How can a small helical protein grip a surface where alanines and larger nonpolar side chains lie among charged ones? It must bury the greasy parts without stranding a charge away from water. The target here is an anti-sigma-factor antagonist from Acidothermus, or possibly one domain of it, and the binder is an 87-residue miniprotein.

Target sequence: MTTMTADSLGSVSTTVLADGIVVRLGGSLDAASLPELRAALLTERPEGRDDVLVDASRVTEVHERALAILVAAVSWAEQTGGRLQFAAMSPALAETARYFAVHDLLPLLPGPGGRAERAALTVAGDGC

Starting binder: MSEAIELYEEMLELVFEAIREGKVKNAKAARRLLELLRFLLVPGNDEESKRKMREFEKVLREIFGDEAERYIRTLRRIARAKEEEAR

Here is the predicted structure of the unmutated complex.
Amino acid sequence: MTTMTADSLGSVSTTVLADGIVVRLGGSLDAASLPELRAALLTERPEGRDDVLVDASRVTEVHERALAILVAAVSWAEQTGGRLQFAAMSPALAETARYFAVHDLLPLLPGPGGRAERAALTVAGDGC
Amino acid sequence: MSEAIELYEEMLELVFEAIREGKVKNAKAARRLLELLRFLLVPGNDEESKRKMREFEKVLREIFGDEAERYIRTLRRIARAKEEEAR
């Protein structure tokens, strides 16, 4: 039996863009991850960086306190004039959010009607 | 970070604990509670905020009965923090 030790330590990384930030989450978001999560998601942002895009496709586990930060961060972005959206959610995050009845409070980038659709509409021409 | 956001996070943790412990009977009630809680953070219409606060306390009592007081105490702290930030 080959046993592969997958170390699913939580990770938080931030990429700063001209008009926002991208936050990548991975692994197990537990008590050790909370300071990094708060720093990335619940801190005051420089002017002009109001939009937050979260890629949570590699999250393997979400503890309750990390989930609370994610939900609070959505409201914080709105309160500061921006918007936080998820580009992707892992099944683990989606299932946990559903269990705690907050899945509707975590905006996933939609096909139609989202910021991605708006960006597509501003691409030059009526391209195909 | 505003004090209201910190208290909102704390309230979310309390609600999640209640769900895990089976104190919230159904997802619809939990969803209603969380929607009301999020409303408290929107910069405010004083009259609508007062009406929503009373509705929120009512919903907390319906869900938690005699145990509602600790949640209501946290809720009132959020309202105070929000009023201070509006000054």

All structures and effects described here come from comparing computer predictions, and none is measured.

## Position 41

Q: What happens when the binder's leucine 41, in helix 2, is mutated to arginine?

A: Predicted affinity is essentially unchanged. Leu41 only grazes the target's Ser75 and Gln79, whereas arginine rests on Ser75 and forms a salt bridge with Glu78. An exposed ion pair may barely repay the water it displaces. The starting design stays.

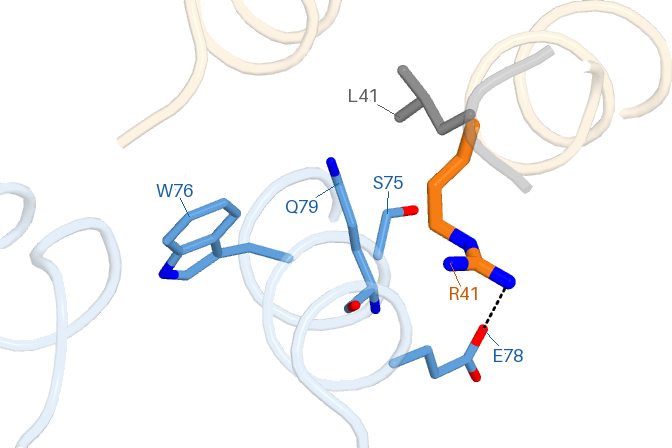
Leucine 41 to arginine near Ser75, Glu78 and Gln79, with the old side chain gray, the new one orange and target residues blue. Only one of the repeated predictions is pictured each time, with dashes for its possible hydrogen bonds; the text counts only contacts that most of the models share.

## Position 16

Q: How does phenylalanine 16 to arginine, in the binder's helix 1, fare?

A: It is predicted to destabilize the complex severely. Phe16 lies among the target's Glu64, Leu67, Ala68, Phe100 and Val102, and the variant cannot be placed reliably. This mostly nonpolar pocket probably suits a charge poorly.

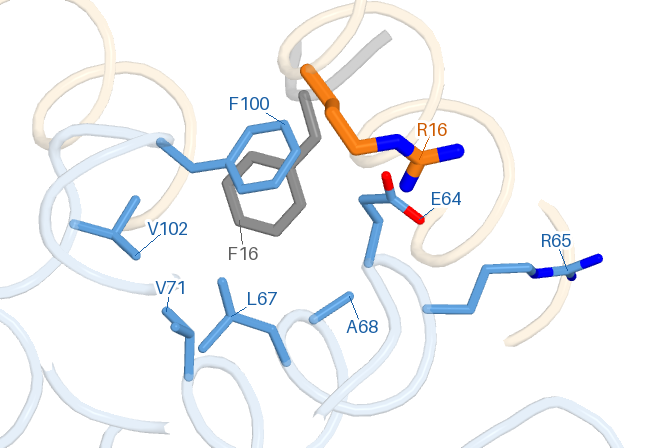
Phenylalanine 16 to arginine among Glu64, Leu67, Ala68, Phe100 and Val102.

## Positions 31 and 35

Q: What if helix 2 takes both arginine 31 to glutamate and glutamate 35 to lysine?

A: The pair is expected to enhance affinity, and this variant becomes the best design so far. Arg31's salt bridge with the target's Asp104 gives way to two neighboring negative charges, while position 35 goes from no consistent contact to brushing Leu105. These contacts do not explain the gain, and neither mutation can be credited alone.

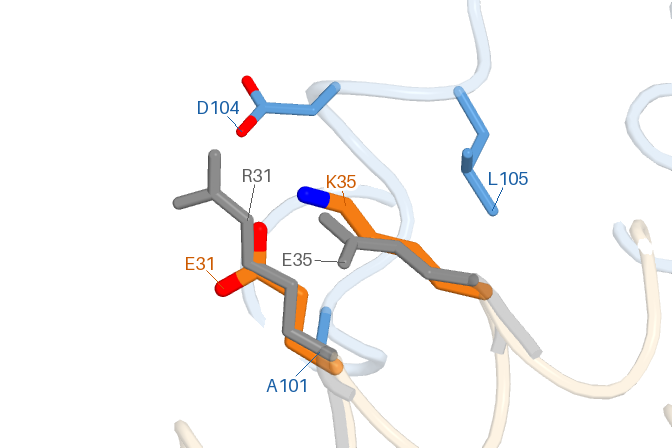
Arginine 31 to glutamate and glutamate 35 to lysine near Asp104 and Leu105.

## Positions 13 and 16

Q: What follows from glutamate 13 to glutamine with phenylalanine 16 to leucine?

A: This variant underperforms badly in silico. Its placement is uncertain, but glutamine lacks the charge that pairs Glu13 with the target's Arg65, and leucine offers less surface to the pocket beside Phe100. Either change could be responsible.

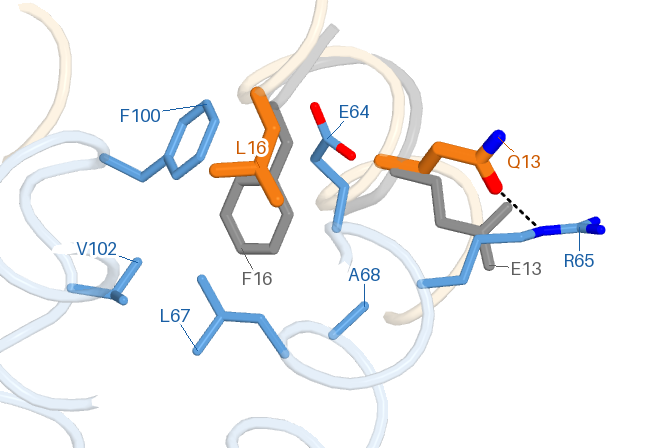
Glutamate 13 to glutamine and phenylalanine 16 to leucine near Arg65, Leu67 and Phe100.

## Position 12

Q: What is the effect of leucine 12 to valine, in helix 1?

A: The mutation is expected to reduce affinity. Leu12 reaches the target's Ala68 and Val71, but the shorter valine reaches only Ala68. Lost reach is a likely cause, and valine is also less comfortable in a helix.

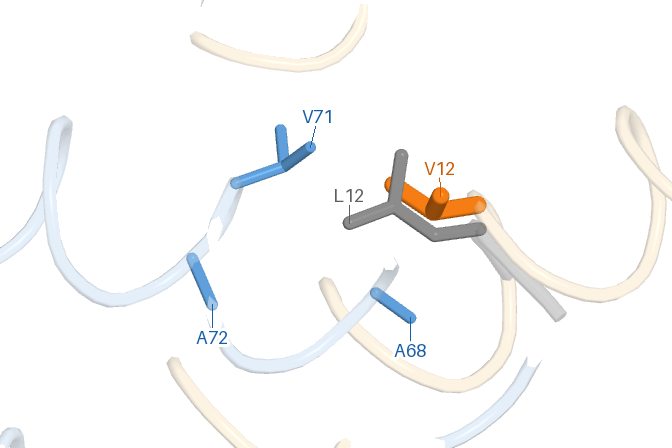
Leucine 12 to valine facing Ala68, Val71 and Ala72.

## Positions 9 and 20

Q: How do glutamate 9 to tyrosine and arginine 20 to tryptophan perform together?

A: They are expected to hurt a great deal, and no dependable binding arrangement emerges. Both positions are in helix 1, where Glu9 pairs with the target's Arg38 and Arg20 with its Glu64. Bulky rings cannot form those salt bridges and may crowd the interface.

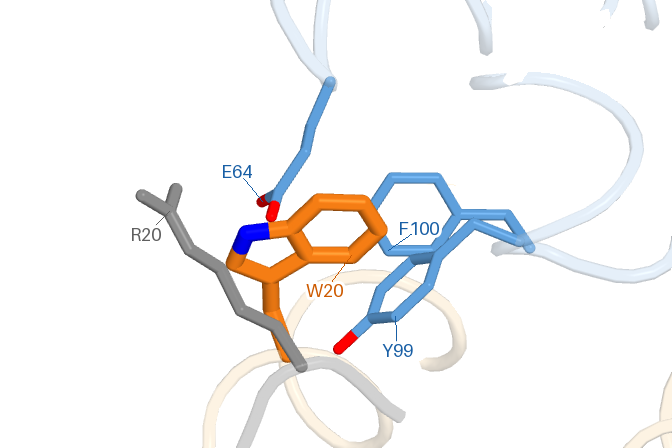
Arginine 20 to tryptophan near Glu64, Tyr99 and Phe100, with the variant laid onto the earlier design's pose.

## Positions 12 and 16

Q: What about leucine 12 to methionine with phenylalanine 16 to leucine?

A: Predicted affinity falls sharply. The original residues cover adjoining target surface, from Val71 across Ala68 to Phe100, and the variant finds no convincing fit. Both replacements are nonpolar, which suggests that shape matters as well as greasiness.

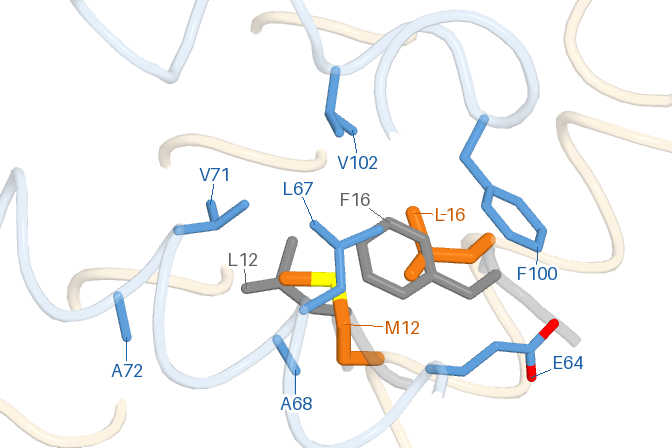
Leucine 12 to methionine and phenylalanine 16 to leucine near Ala68, Val71 and Phe100.

## Position 16 again

Q: What does phenylalanine 16 to methionine do by itself?

A: It underperforms by a wide margin in silico, with no trustworthy model of the complex. A flexible chain probably cannot reproduce the broad, rigid face that the ring presents to the target's Leu67, Phe100 and Val102.

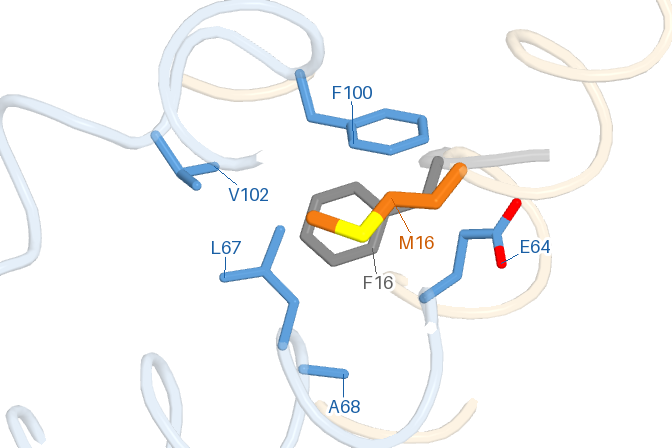
Phenylalanine 16 to methionine beside Leu67, Ala68, Phe100 and Val102.

## Positions 16 and 82

Q: What happens when phenylalanine 16 to arginine is joined by lysine 82 to tryptophan?

A: The complex is predicted to be strongly destabilized. Lys82, in the binder's helix 4, only skims the target's Gln79, and the variant's position is unresolved. Arginine in the Phe16 pocket gives a similar result alone, so little can be learned about the tryptophan.

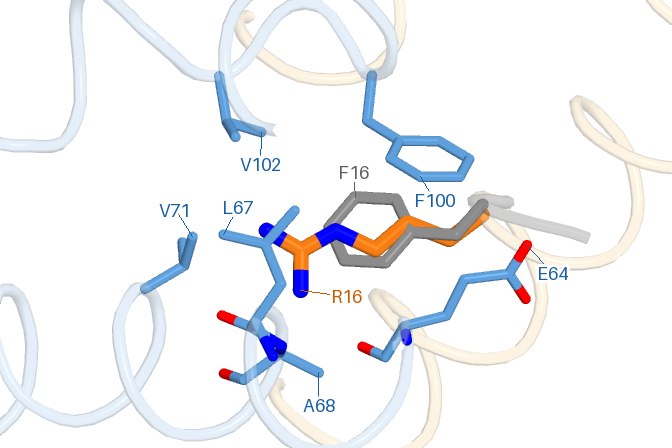
Phenylalanine 16 to arginine near Leu67, Phe100 and Val102, with the variant laid onto the earlier design's pose.

## Positions 9 and 16

Q: How does glutamate 9 to leucine fare alongside phenylalanine 16 to leucine?

A: The combination is expected to reduce affinity. Leu9 gives up the salt bridge with the target's Arg38 and settles against Leu42, Ala68 and Ile69. Leu16 keeps Leu67, Ala68 and Phe100 but loses Glu64 and Val102, suggesting an incompletely filled pocket.

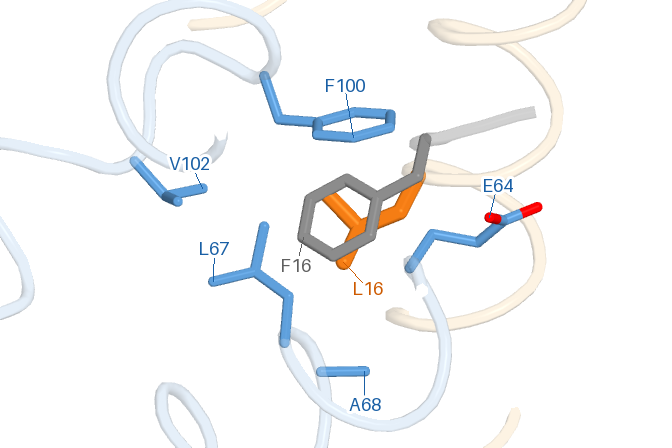
Phenylalanine 16 to leucine among Glu64, Leu67, Ala68, Phe100 and Val102.

## Position 9

Q: And glutamate 9 to leucine alone?

A: It is expected neither to help nor to hurt, so it is not kept. Nonpolar contact with the target's Ala68, Ile69 and Ala72 apparently offsets the lost salt bridge. This points to Leu16 as the liability in the previous variant.

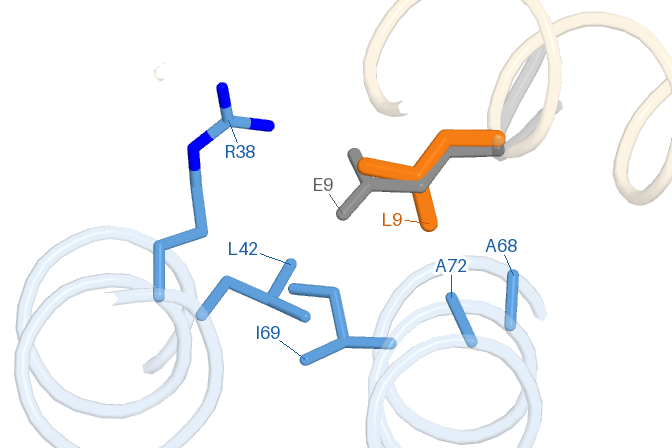
Glutamate 9 to leucine near the target's Arg38, Ala68, Ile69 and Ala72.

## Positions 9 and 41

Q: What if glutamate 9 to leucine comes with leucine 41 to phenylalanine?

A: This variant outperforms the best design so far in silico, and both mutations are carried forward. Leu9 again trades its salt bridge for the target's Ala68, Ile69 and Ala72, while Phe41 lies against Ser75 and Gln79, which leucine hardly reaches. Since Leu9 alone is neutral, the larger ring probably supplies the gain, at least in this combination.

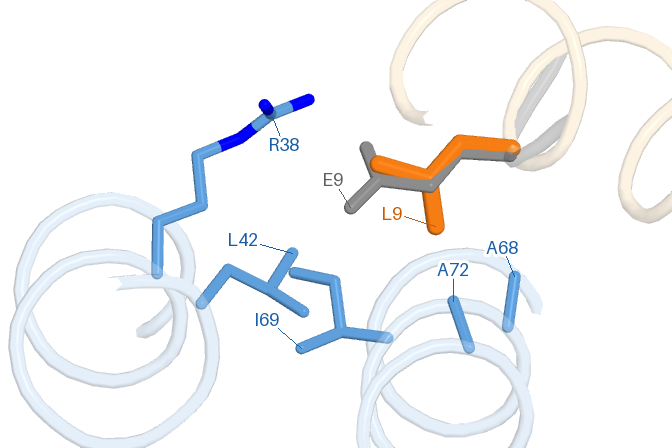
Glutamate 9 to leucine beside the target's Arg38, Leu42, Ala68, Ile69 and Ala72.

## Positions 1 and 19

Q: What is the result of methionine 1 to lysine with isoleucine 19 to glutamine?

A: A large loss of affinity is predicted. At the binder's tip, Met1 has no lasting contact and lysine merely brushes the target's Glu44. In helix 1, Ile19 leans on the target's Phe100, and glutamine keeps that contact while adding a hydrogen bond to its backbone. The contacts do not account for the loss. Partly burying a polar amide may be costly, but the mutations are not tested separately.

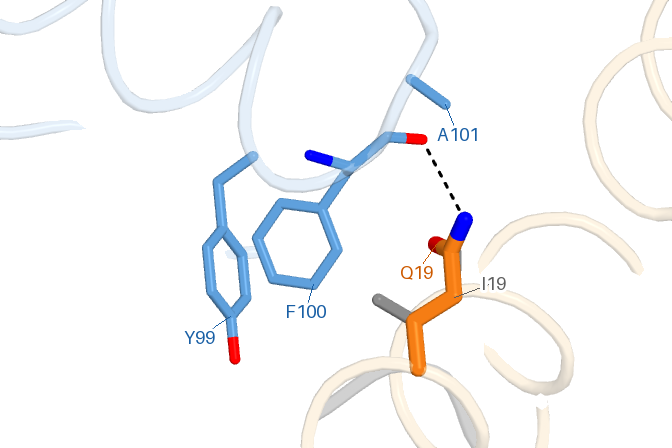
Isoleucine 19 to glutamine next to Tyr99, Phe100 and Ala101.

## Position 20

Q: How does arginine 20 to tyrosine compare?

A: It is expected to hurt. Arg20 lies along the target's Glu64 and Phe100 and forms a salt bridge with the glutamate, whereas tyrosine meets Tyr99 instead. That aromatic contact seems a poor exchange for the charge pair and its packing.

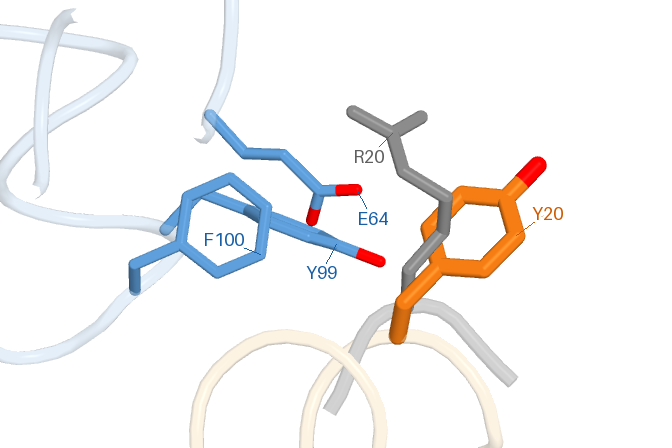
Arginine 20 to tyrosine near Glu64, Tyr99 and Phe100.

## Position 5

Q: What does isoleucine 5 to phenylalanine, early in helix 1, do?

A: It is predicted to stabilize the complex greatly, making this the best design so far. Ile5 touches the target's Leu42 and Trp76, while the ring leaves Leu42 and spreads over Ala72, Ser75, Trp76 and Gln79. The binder's Tyr8 also gains packing and a hydrogen bond with Ser75. Fuller coverage of this target helix is the likely reason.

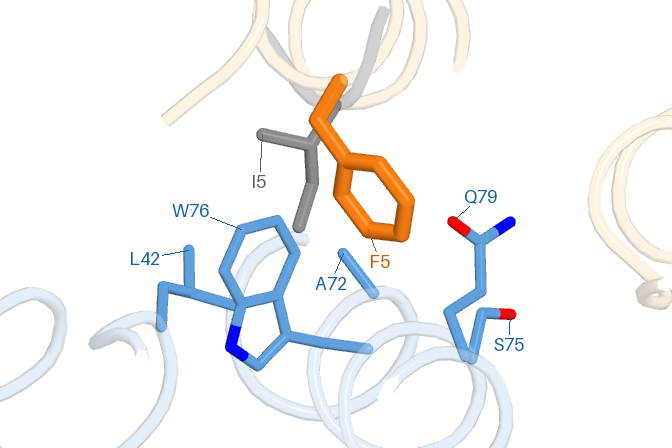
Isoleucine 5 to phenylalanine among Leu42, Ala72, Ser75, Trp76 and Gln79.

## Position 38

Q: What happens with arginine 38 to lysine, in the binder's helix 2?

A: This mutation is expected to reduce affinity drastically, so it is dropped. The arginine forms a salt bridge with the target's Glu78 and rests on Leu105. Lysine makes only glancing contact with these and with Val74 and Ser75, and the binder's Phe5 shifts off Ser75. Charge alone seems insufficient without arginine's reach and flat guanidinium group.

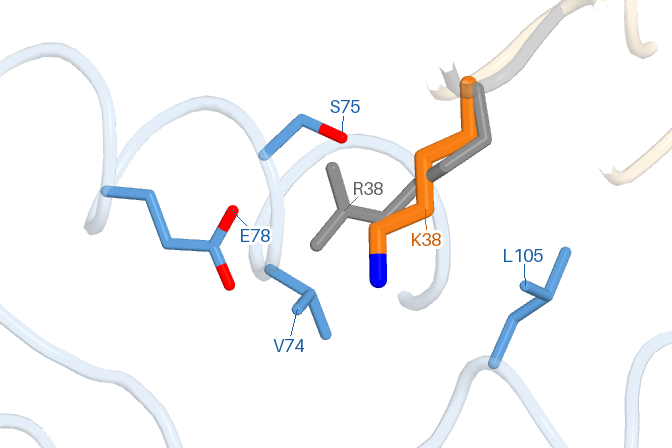
The binder's arginine 38 to lysine near Val74, Ser75, Glu78 and Leu105.

## What this target wants

The best design overall carries isoleucine 5 to phenylalanine, glutamate 9 to leucine, arginine 31 to glutamate, glutamate 35 to lysine and leucine 41 to phenylalanine. It far outperforms the starting design in silico, and its interface is predicted with confidence.

Final binder: MSEAFELYLEMLELVFEAIREGKVKNAKAAERLLKLLRFLFVPGNDEESKRKMREFEKVLREIFGDEAERYIRTLRRIARAKEEEAR

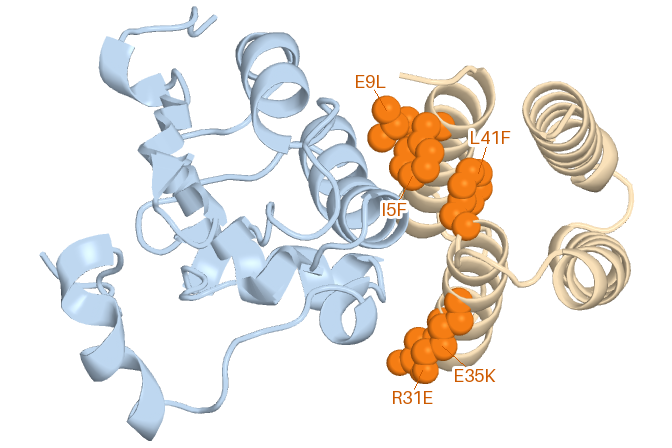
The whole final complex, with the target pale blue, the binder pale orange and side chains that differ from the start as orange spheres.

The predictions favor a nonpolar stripe along the binder's helix 1: Phe5 by the target's Trp76, Leu12 reaching Val71, and Phe16 in the pocket formed by Leu67, Phe100 and Val102. Position 9 accepts glutamate or leucine. Ile19 and Glu13, which pairs with the target's Arg65, are worth keeping, though neither is tested alone. In helix 2, Phe41 is favored against Ser75 and Gln79, and Glu31 with Lys35 is favored as a pair for unclear reasons.

Around that stripe, the predictions favor arginine at binder positions 20 and 38, facing the target's Glu64 and Glu78. They argue against a ring at position 20, lysine at 38, a shorter side chain at 12, and a smaller, more flexible or charged residue at 16.